# Designing a minibinder against LptE

The target is LptE from Pasteurellaceae, a lipoprotein that helps assemble lipopolysaccharide in the bacterial outer membrane.

Target sequence: MMHKLKYIFALSATLLLSSCGFHFANDQLSQKLFKEVKLSSGDKYSDIAIAMRKELRTHGVTLVEEGNVPTLKLNGSTSSDEVVSVFKQGREAESLLSLSVSASLQMPDKKQYPIEVQVSRTFFDNSRAALAKNAEQQLIRNDMYKQAAQQILIKMISIQQQY

The starting binder is a helical protein of 88 residues: SMALRIRQMAFVGKILIQLMERSEDKERKKRYLEVMKRRLKKMQRLEREVRRNSRHMSRRLRRALRAFVKFIKKFEKFIKKVEKELAA

Folding the sequences together gives this model.
């Protein structure tokens, strides 16, 4: 029993050591890769520009106007709302909400990398509750822009990890 | 941009294919099919519009248009397949 307890302690110590190395690498990469970013967009007040600034700030990225740092350019976005099915004598409709965003990341070496993201949601609309459904649909759209910004950030990190 | 419009239309088409493939309800499939036929016409109109205005088409837009044409053909073939399945 005493010899088996000694092996259990040794195994546990080995597992703890491997986790420390992983944590240190993540902190160093996060700190170096995206301290400062320039954000360029044609419309500073577009939903995607607002969502992208919020997502960058949430992840501790400082937005700067000058410097030899990566530039994220928001080239544009387009969305659609399509009725894809009608049910129950026209009382219910299924709608497809979709969002496409085009961006590019220019690294300090002047190389540019295209970033394209696409998000969709299905939404069931009951015509009897149109005001409540309009508010719900706006919440869904806001979340779609947040998700698009998250996907852009993930692609920025992937590009930078290849450097 | 026009390339973004093209990609958005293809994305909507891809989602419609997925909705069709995941559905087991024949009545819902028939409704999706009606929508897909209207979307096919819309995509074909956009393709013609882009080609008419193509004198100074960028390299990016030409590449996007080629991919779009390929997708339109795939989408049309899928519609015909589903029509055959629903008729059986």
């Amino acid at each position: 029993m005493m010899h088996k307890l000694k092996y259990i302690f040794a195994l546990s110590a080995t597992l703890l050591l491997s986790s420390c190395g992983f944590h240190f690498a993540n902190d160093q990469l996060s700190q170096k890769l995206f301290k400062e970013v320039k954000l360029s967009s044609g419309d500073k007040y577009s939903d995607i520009a607002i969502a992208m600034r919020k997502e960058l700030r949430t992840h501790g990225v400082t937005l700067v106007e000058e410097g030899n740092v990566p530039t994220l350019k928001l080239n544009g976005s387009t969305s659609s709302d399509e009725v894809v099915s009608v049910f129950k004598q026209g009382r219910e409709a299924e709608s497809l909400l979709s969002l496409s965003v085009s961006a590019s990341l220019q690294m300090p070496d002047k190389k540019q990398y295209p970033i394209e993201v696409q998000v969709s949601r299905t939404f069931f609309d009951n015509s009897r509750a149109a005001l409540a459904k309009n508010a719900e649909q706006q919440l869904i759209r806001n979340d779609m822009y947040k998700q698009a910004a998250q996907q852009i950030l993930i692609k920025m990190i992937s590009i930078q990890q290849q450097y | 941009s026009m390339a973004l419009r093209i990609r958005q239309m293809a994305f909507v088409g891809k989602i419609l294919i997925q909705l069709m493939e995941r559905s087991e309800d024949k009545e819902r499939k028939k409704r999706y099919l009606e929508v897909m036929k209207r979307r096919l016409k819309k995509m074909q109109r956009l393709e013609r519009e882009v080609r008419r205005n193509s004198r100074h088409m960028s390299r990016r837009l030409r590449r996007a248009l080629r991919a779009f044409v390929k997708f339109i053909k795939k989408f049309e073939k899928f519609i015909k397949k589903v029509e055959k399945e629903l008729a059986a």

The site lies across the target's beta strands, spanning G76 to V86, E94 to S102 and E116 to T122. All structures and outcomes here are computed, not measured. Each variant is compared with the reference, the best design so far, initially the starting binder.

## Helices 1 and 2 on the strands

Is it correct to say that swapping L to E at position 4 improves predicted binding?

Prediction: No; it badly underperforms. The binder's L4, on helix 1, rests against target G76, S77, T78, S100 and S102. With glutamate, no reliable bound arrangement emerges, perhaps because a charge is costly to bury among these small, neutral residues.

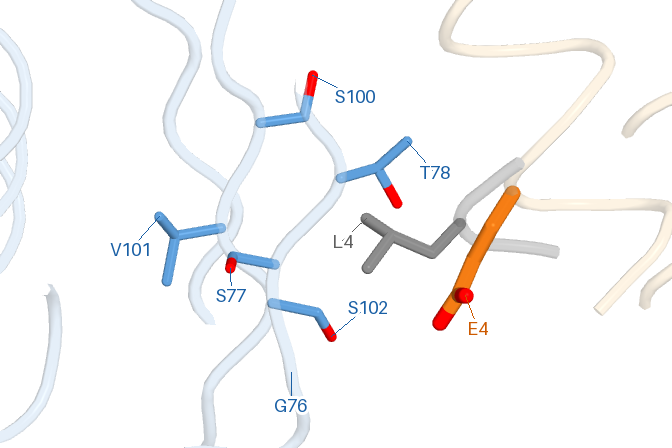
L to E at position 4 near target G76, T78 and S102, with the old side chain gray, the new orange and target residues blue. Here and below, any dashes link polar atoms that lie close in one sampled model; the text goes by what most predictions agree on, which may be fewer bonds.

Quick check on V to F at position 35: gain, loss, or wash?

Prediction: Loss. On helix 2, V35 touches target V84, while phenylalanine also reaches E82 and V83. Despite the wider contact, the ring may be too bulky to let the helix sit well.

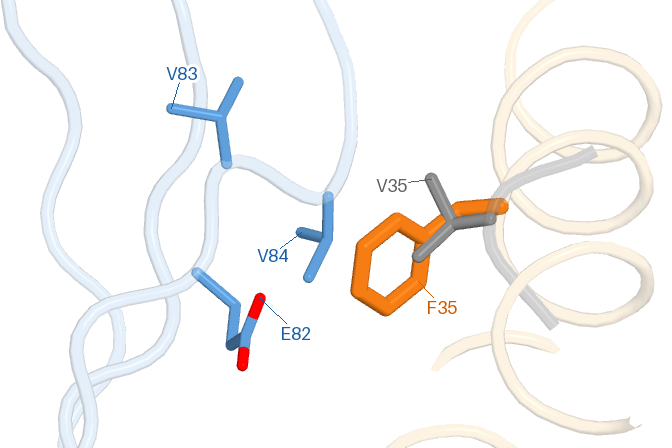
V to F at position 35, beside target E82, V83 and V84.

Assuming a variant with L to P at position 4 and K to G at position 42 were built, would it beat the reference?

Prediction: Probably not; it would fall far short. L4 had nestled against the strands and K42 grazed target E82, but now the binder cannot be placed with confidence. Proline and glycine both tend to destabilize helices, and their effects cannot be separated here.

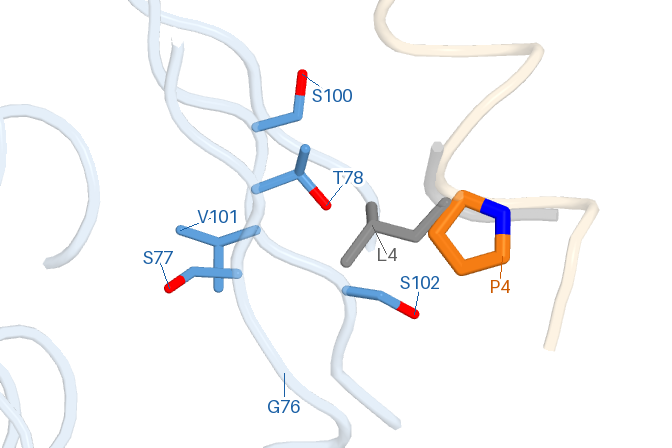
L to P at position 4, near target G76, T78 and S102.

Is the variant with L to M at position 4 a stronger or weaker predicted binder?

Prediction: Much weaker. Methionine keeps target G76, S77 and S102 but loses T78 and S100, and the binder's Q8 stops packing against S100. Being hydrophobic seems insufficient; leucine's branched shape probably matters.

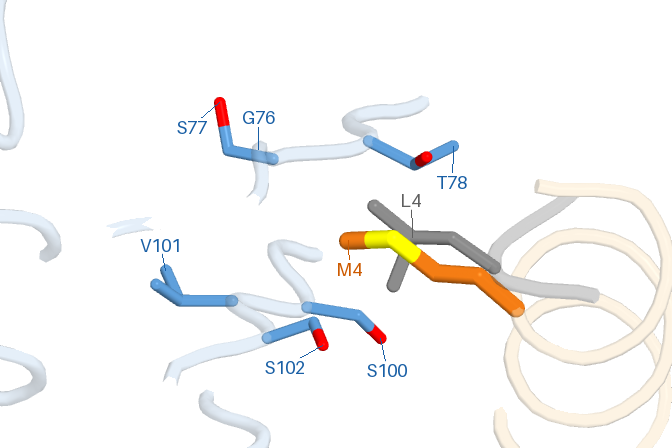
L to M at position 4, near target S77, T78, S100 and S102.

Is the variant with I to V at position 15 and V to A at position 35 an improvement or a regression?

Prediction: An improvement, and the new reference carries both swaps. On helix 1, V15 keeps target L96 but loses S120 in this model, while A35 still touches V84. The binder's R31 gains a hydrogen bond to S85 and its R38 one to the V83 backbone, though its Q8 loses one to S98. Smaller side chains may let the helices settle closer, but neither swap can be credited alone.

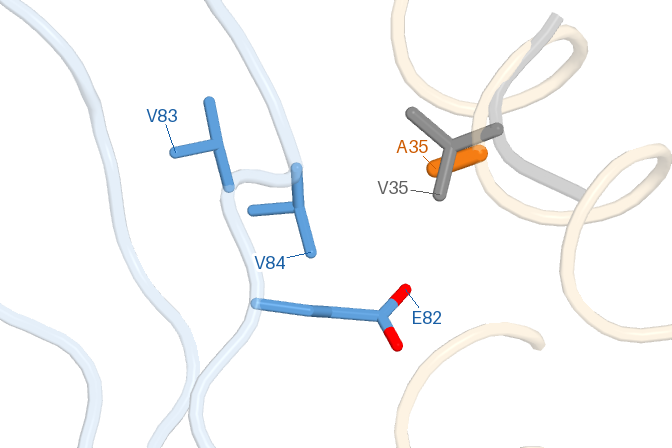
V to A at position 35, beside target E82, V83 and V84.

## Around the glutamates E116 and E82

Does swapping R to I at position 60 make modelled binding less or more avid?

Prediction: About equally avid. R60, on helix 3, pairs with target E116 in the starting design but makes no lasting contact in the reference. Neither does isoleucine, so little seems at stake.

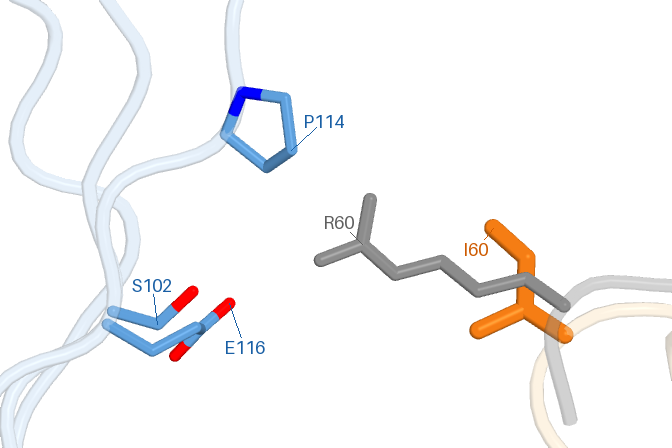
R to I at position 60, with target S102, P114 and E116.

Is it correct to say that the variant with R to Y at position 7 outperforms the reference?

Prediction: No; it underperforms. Like arginine, tyrosine on helix 1 lies against target E116 and keeps the backbone hydrogen bond to Q118. It cannot form the salt bridge to E116, which likely explains the drop, even though the binder's Q8 regains its bond to S98.

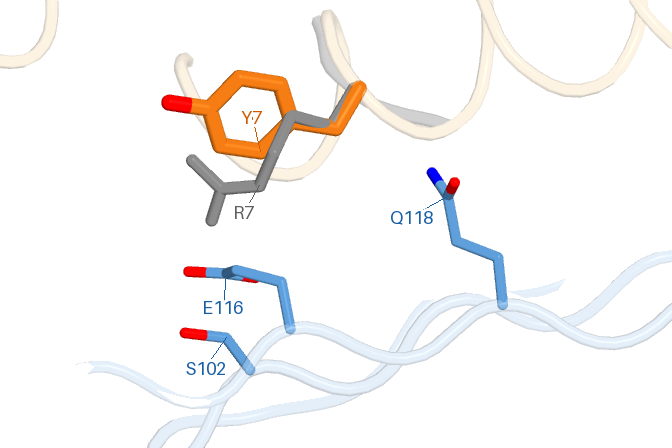
R to Y at position 7, beside target E116 and Q118.

What about K to A at position 42: gain, loss, or wash?

Prediction: Loss. Neither side chain at this helix 2 position touches the target consistently, so the contacts do not explain the result. Longer-range attraction between lysine and target E82 is one possibility.

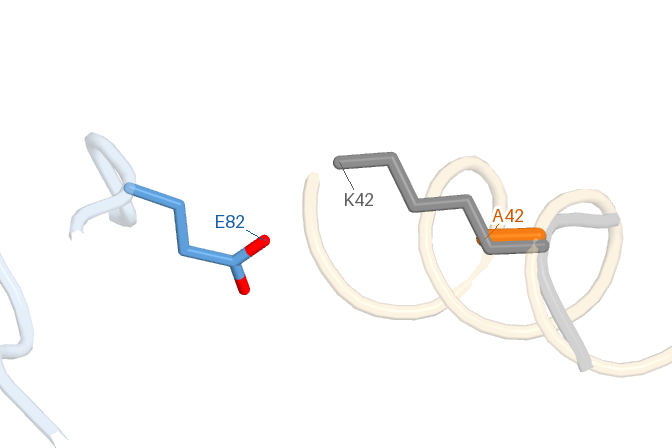
K to A at position 42, with target E82.

## Polar contacts along the strands

If a variant with R to Q at position 31 were built, would it beat the reference?

Prediction: Most likely, yes, and Q31 is carried forward. On helix 2, R31 hydrogen-bonds to target S85 and leans on S85 and F87. Glutamine instead lies against S85 and V86 and bonds to the V86 backbone. A shorter, neutral amide may suit this exposed stretch of backbone better.

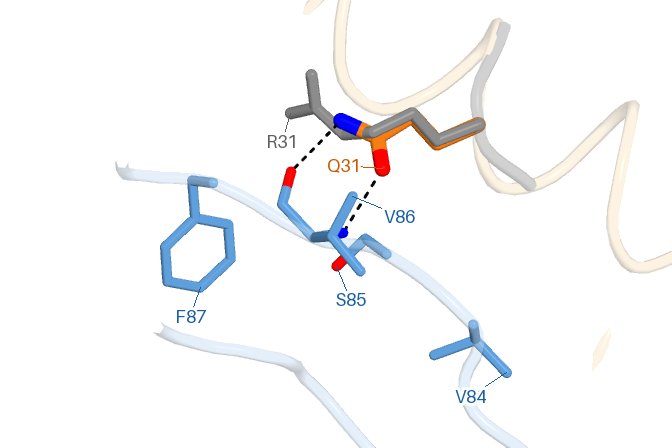
R to Q at position 31, beside target S85, V86 and F87.

Does swapping Q to N at position 8 give stronger or weaker predicted binding?

Prediction: Neither; it is about on par. On helix 1, Q8 touches target T78, S98 and S100, with hydrogen bonds to S80, S100 and the backbone of S98 and S100. The shorter asparagine gives up S80 and the backbone bonds, but bonds to the S98 and S100 side chains, which may compensate. The binder's V15, touching S120 in the reference, loses that contact.

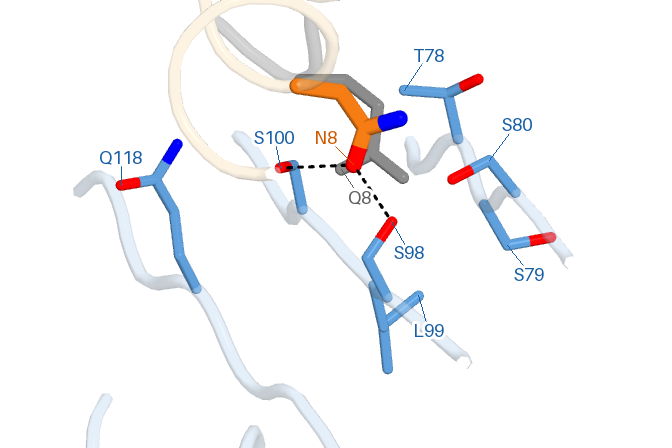
Q to N at position 8, near target T78, S80, S98 and S100.

Is Q to H at position 8 an improvement or a regression?

Prediction: An improvement, so H8 joins the reference. Histidine keeps the hydrogen bonds to target S80 and S100 and extends the packing to S79 and L99. Its flat, polar ring may cover this serine-rich surface well enough to outweigh losing the backbone bonds and the contact between binder L16 and target V84.

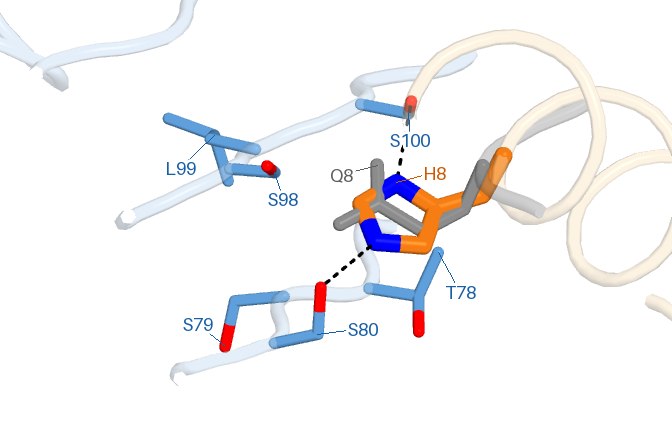
Q to H at position 8, near target S79, S80, L99 and S100.

## The patch around L96 and its polar borders

With V to L at position 15, is the variant expected to bind less or more avidly?

Prediction: About equally avidly. Both side chains touch target L96 and S120, while the binder's L19 shifts from T122 to V84. This spot appears to accept either aliphatic size.

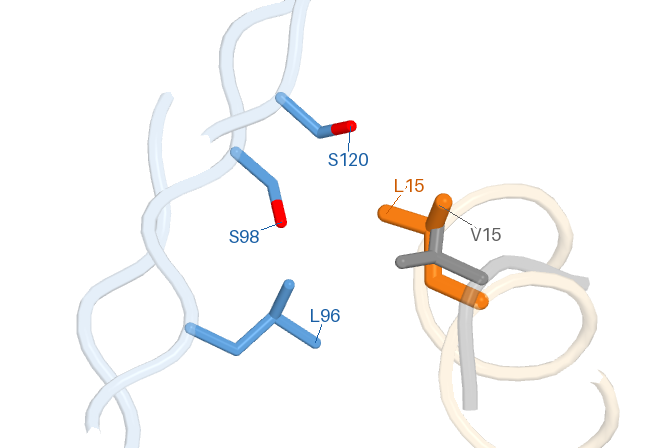
V to L at position 15, beside target L96 and S120.

Is it correct to say that R to N at position 39 outperforms the reference?

Prediction: No; performance is on par. On helix 2, arginine's salt bridge to target E82 becomes a hydrogen bond from asparagine. The binder's R38 and K42 form salt bridges to E82, plausibly covering the loss.

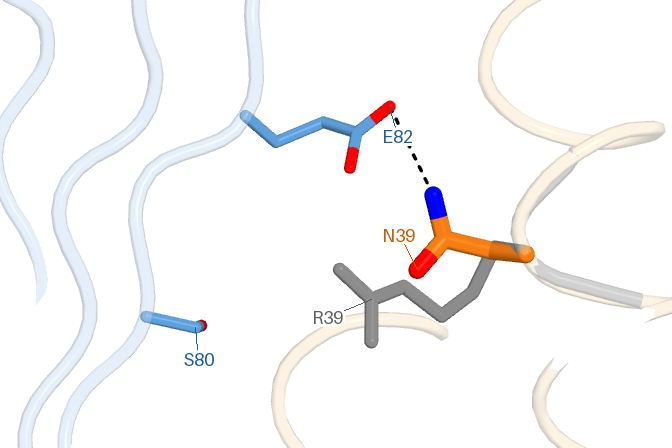
R to N at position 39, near target S80 and E82.

Take L to R at position 19 together with Y to R at position 32: gain, loss, or wash?

Prediction: Loss. In the reference, L19 on helix 1 touches target T122, while Y32 on helix 2 covers V84, S85 and E94 and hydrogen-bonds to E94. Both arginines form salt bridges to E94, R19 bonds to T122, and the binder's K42 pairs with E82. These gains apparently fail to repay the lost packing, though either swap could be responsible.

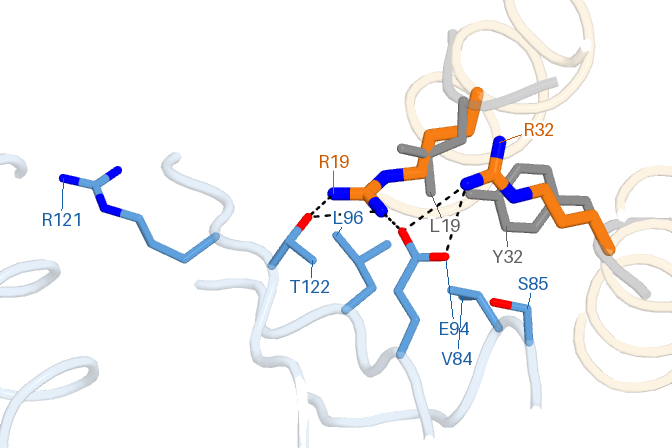
Y to R at position 32 and L to R at position 19, near target V84, S85, E94 and T122.

Would a variant with R to L at position 39 beat the reference?

Prediction: Probably not; they would be even. Leucine only brushes target E82, but the binder's K42 again supplies a salt bridge, suggesting that neighbors can stand in for R39. The binder's L16 also moves from L96 to V84.

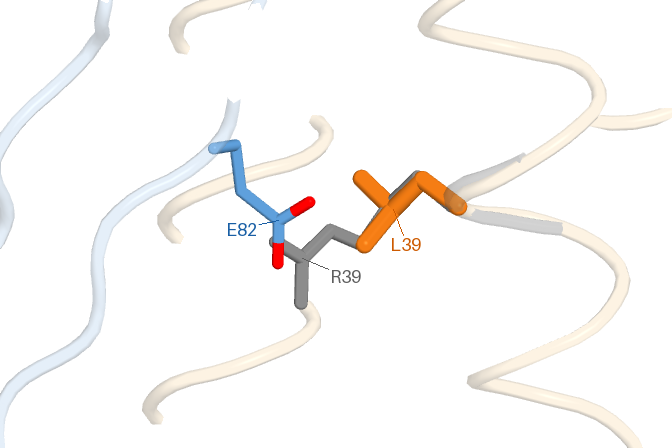
R to L at position 39 near target E82, with the old binder overlaid on the new pose.

## The flanks of the site

Is the variant with R to K at position 7 a stronger or weaker predicted binder?

Prediction: Neither; it roughly matches the reference. Lysine preserves the packing and salt bridge with target E116 and the backbone bond to Q118. Taken with the tyrosine result, this suggests that positive charge is what counts.

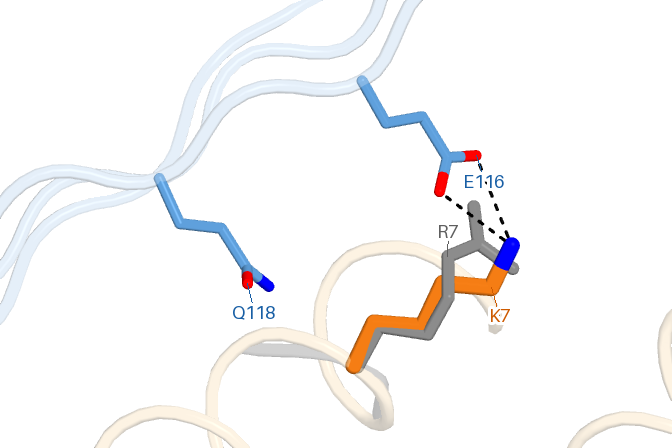
R to K at position 7, beside target E116 and Q118.

Is R to Y at position 28 an improvement or a regression?

Prediction: Neither; it performs on par. On helix 2, R28 only skims target S85 and E94. Tyrosine settles against S85, F87 and F124, but the binder's Y32 loses S85, possibly offsetting the new aromatic contacts.

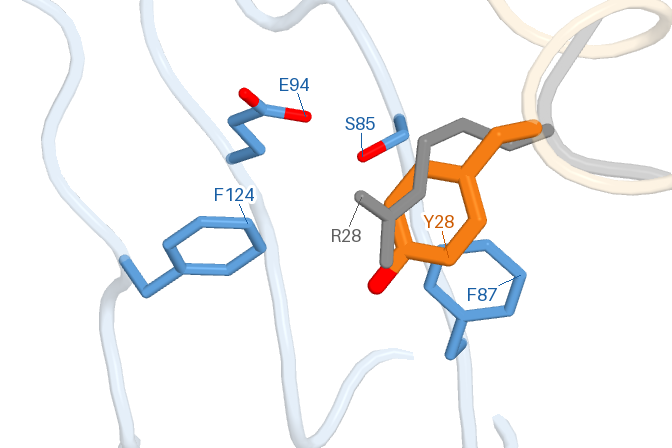
R to Y at position 28, near target S85, F87 and F124.

## What LptE wants from a binder

The best design carries Q to H at position 8, I to V at position 15, R to Q at position 31 and V to A at position 35. Its interface is confidently modelled, and it is predicted to bind far better than the starting design.

Final sequence: SMALRIRHMAFVGKVLIQLMERSEDKERKKQYLEAMKRRLKKMQRLEREVRRNSRHMSRRLRRALRAFVKFIKKFEKFIKKVEKELAA

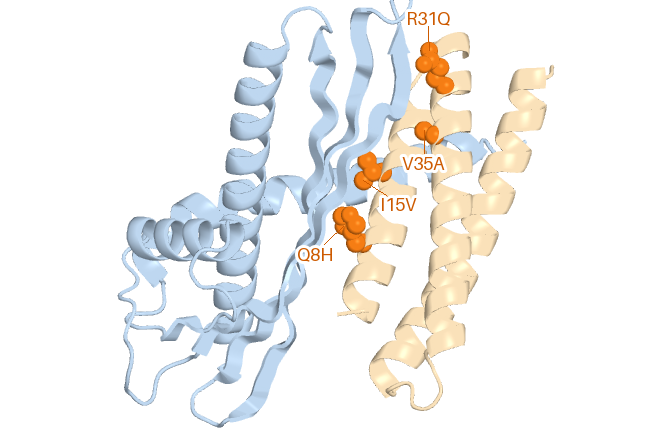
The final complex, with the target pale blue, the binder pale orange and changed side chains as orange spheres.

On helix 1, the predictions favor leucine at position 4, a positive charge at 7 facing target E116, histidine at 8 among the target's serines, and valine or leucine at 15 against L96. The binder's F11 also spans target S98 and Q118 to S120, but is never varied.

On helix 2, they favor glutamine at 31 for the target's V86 backbone and probably a small residue at 35 against V84. They support keeping K42, and L19 and Y32 as a pair. Binder positions 28, 39 and 60 tolerate the swaps tried.

The predictions argue against replacing L4, even with methionine, removing the charge at 7, putting a bulky ring at 35, or trading the packing at 19 and 32 for salt bridges.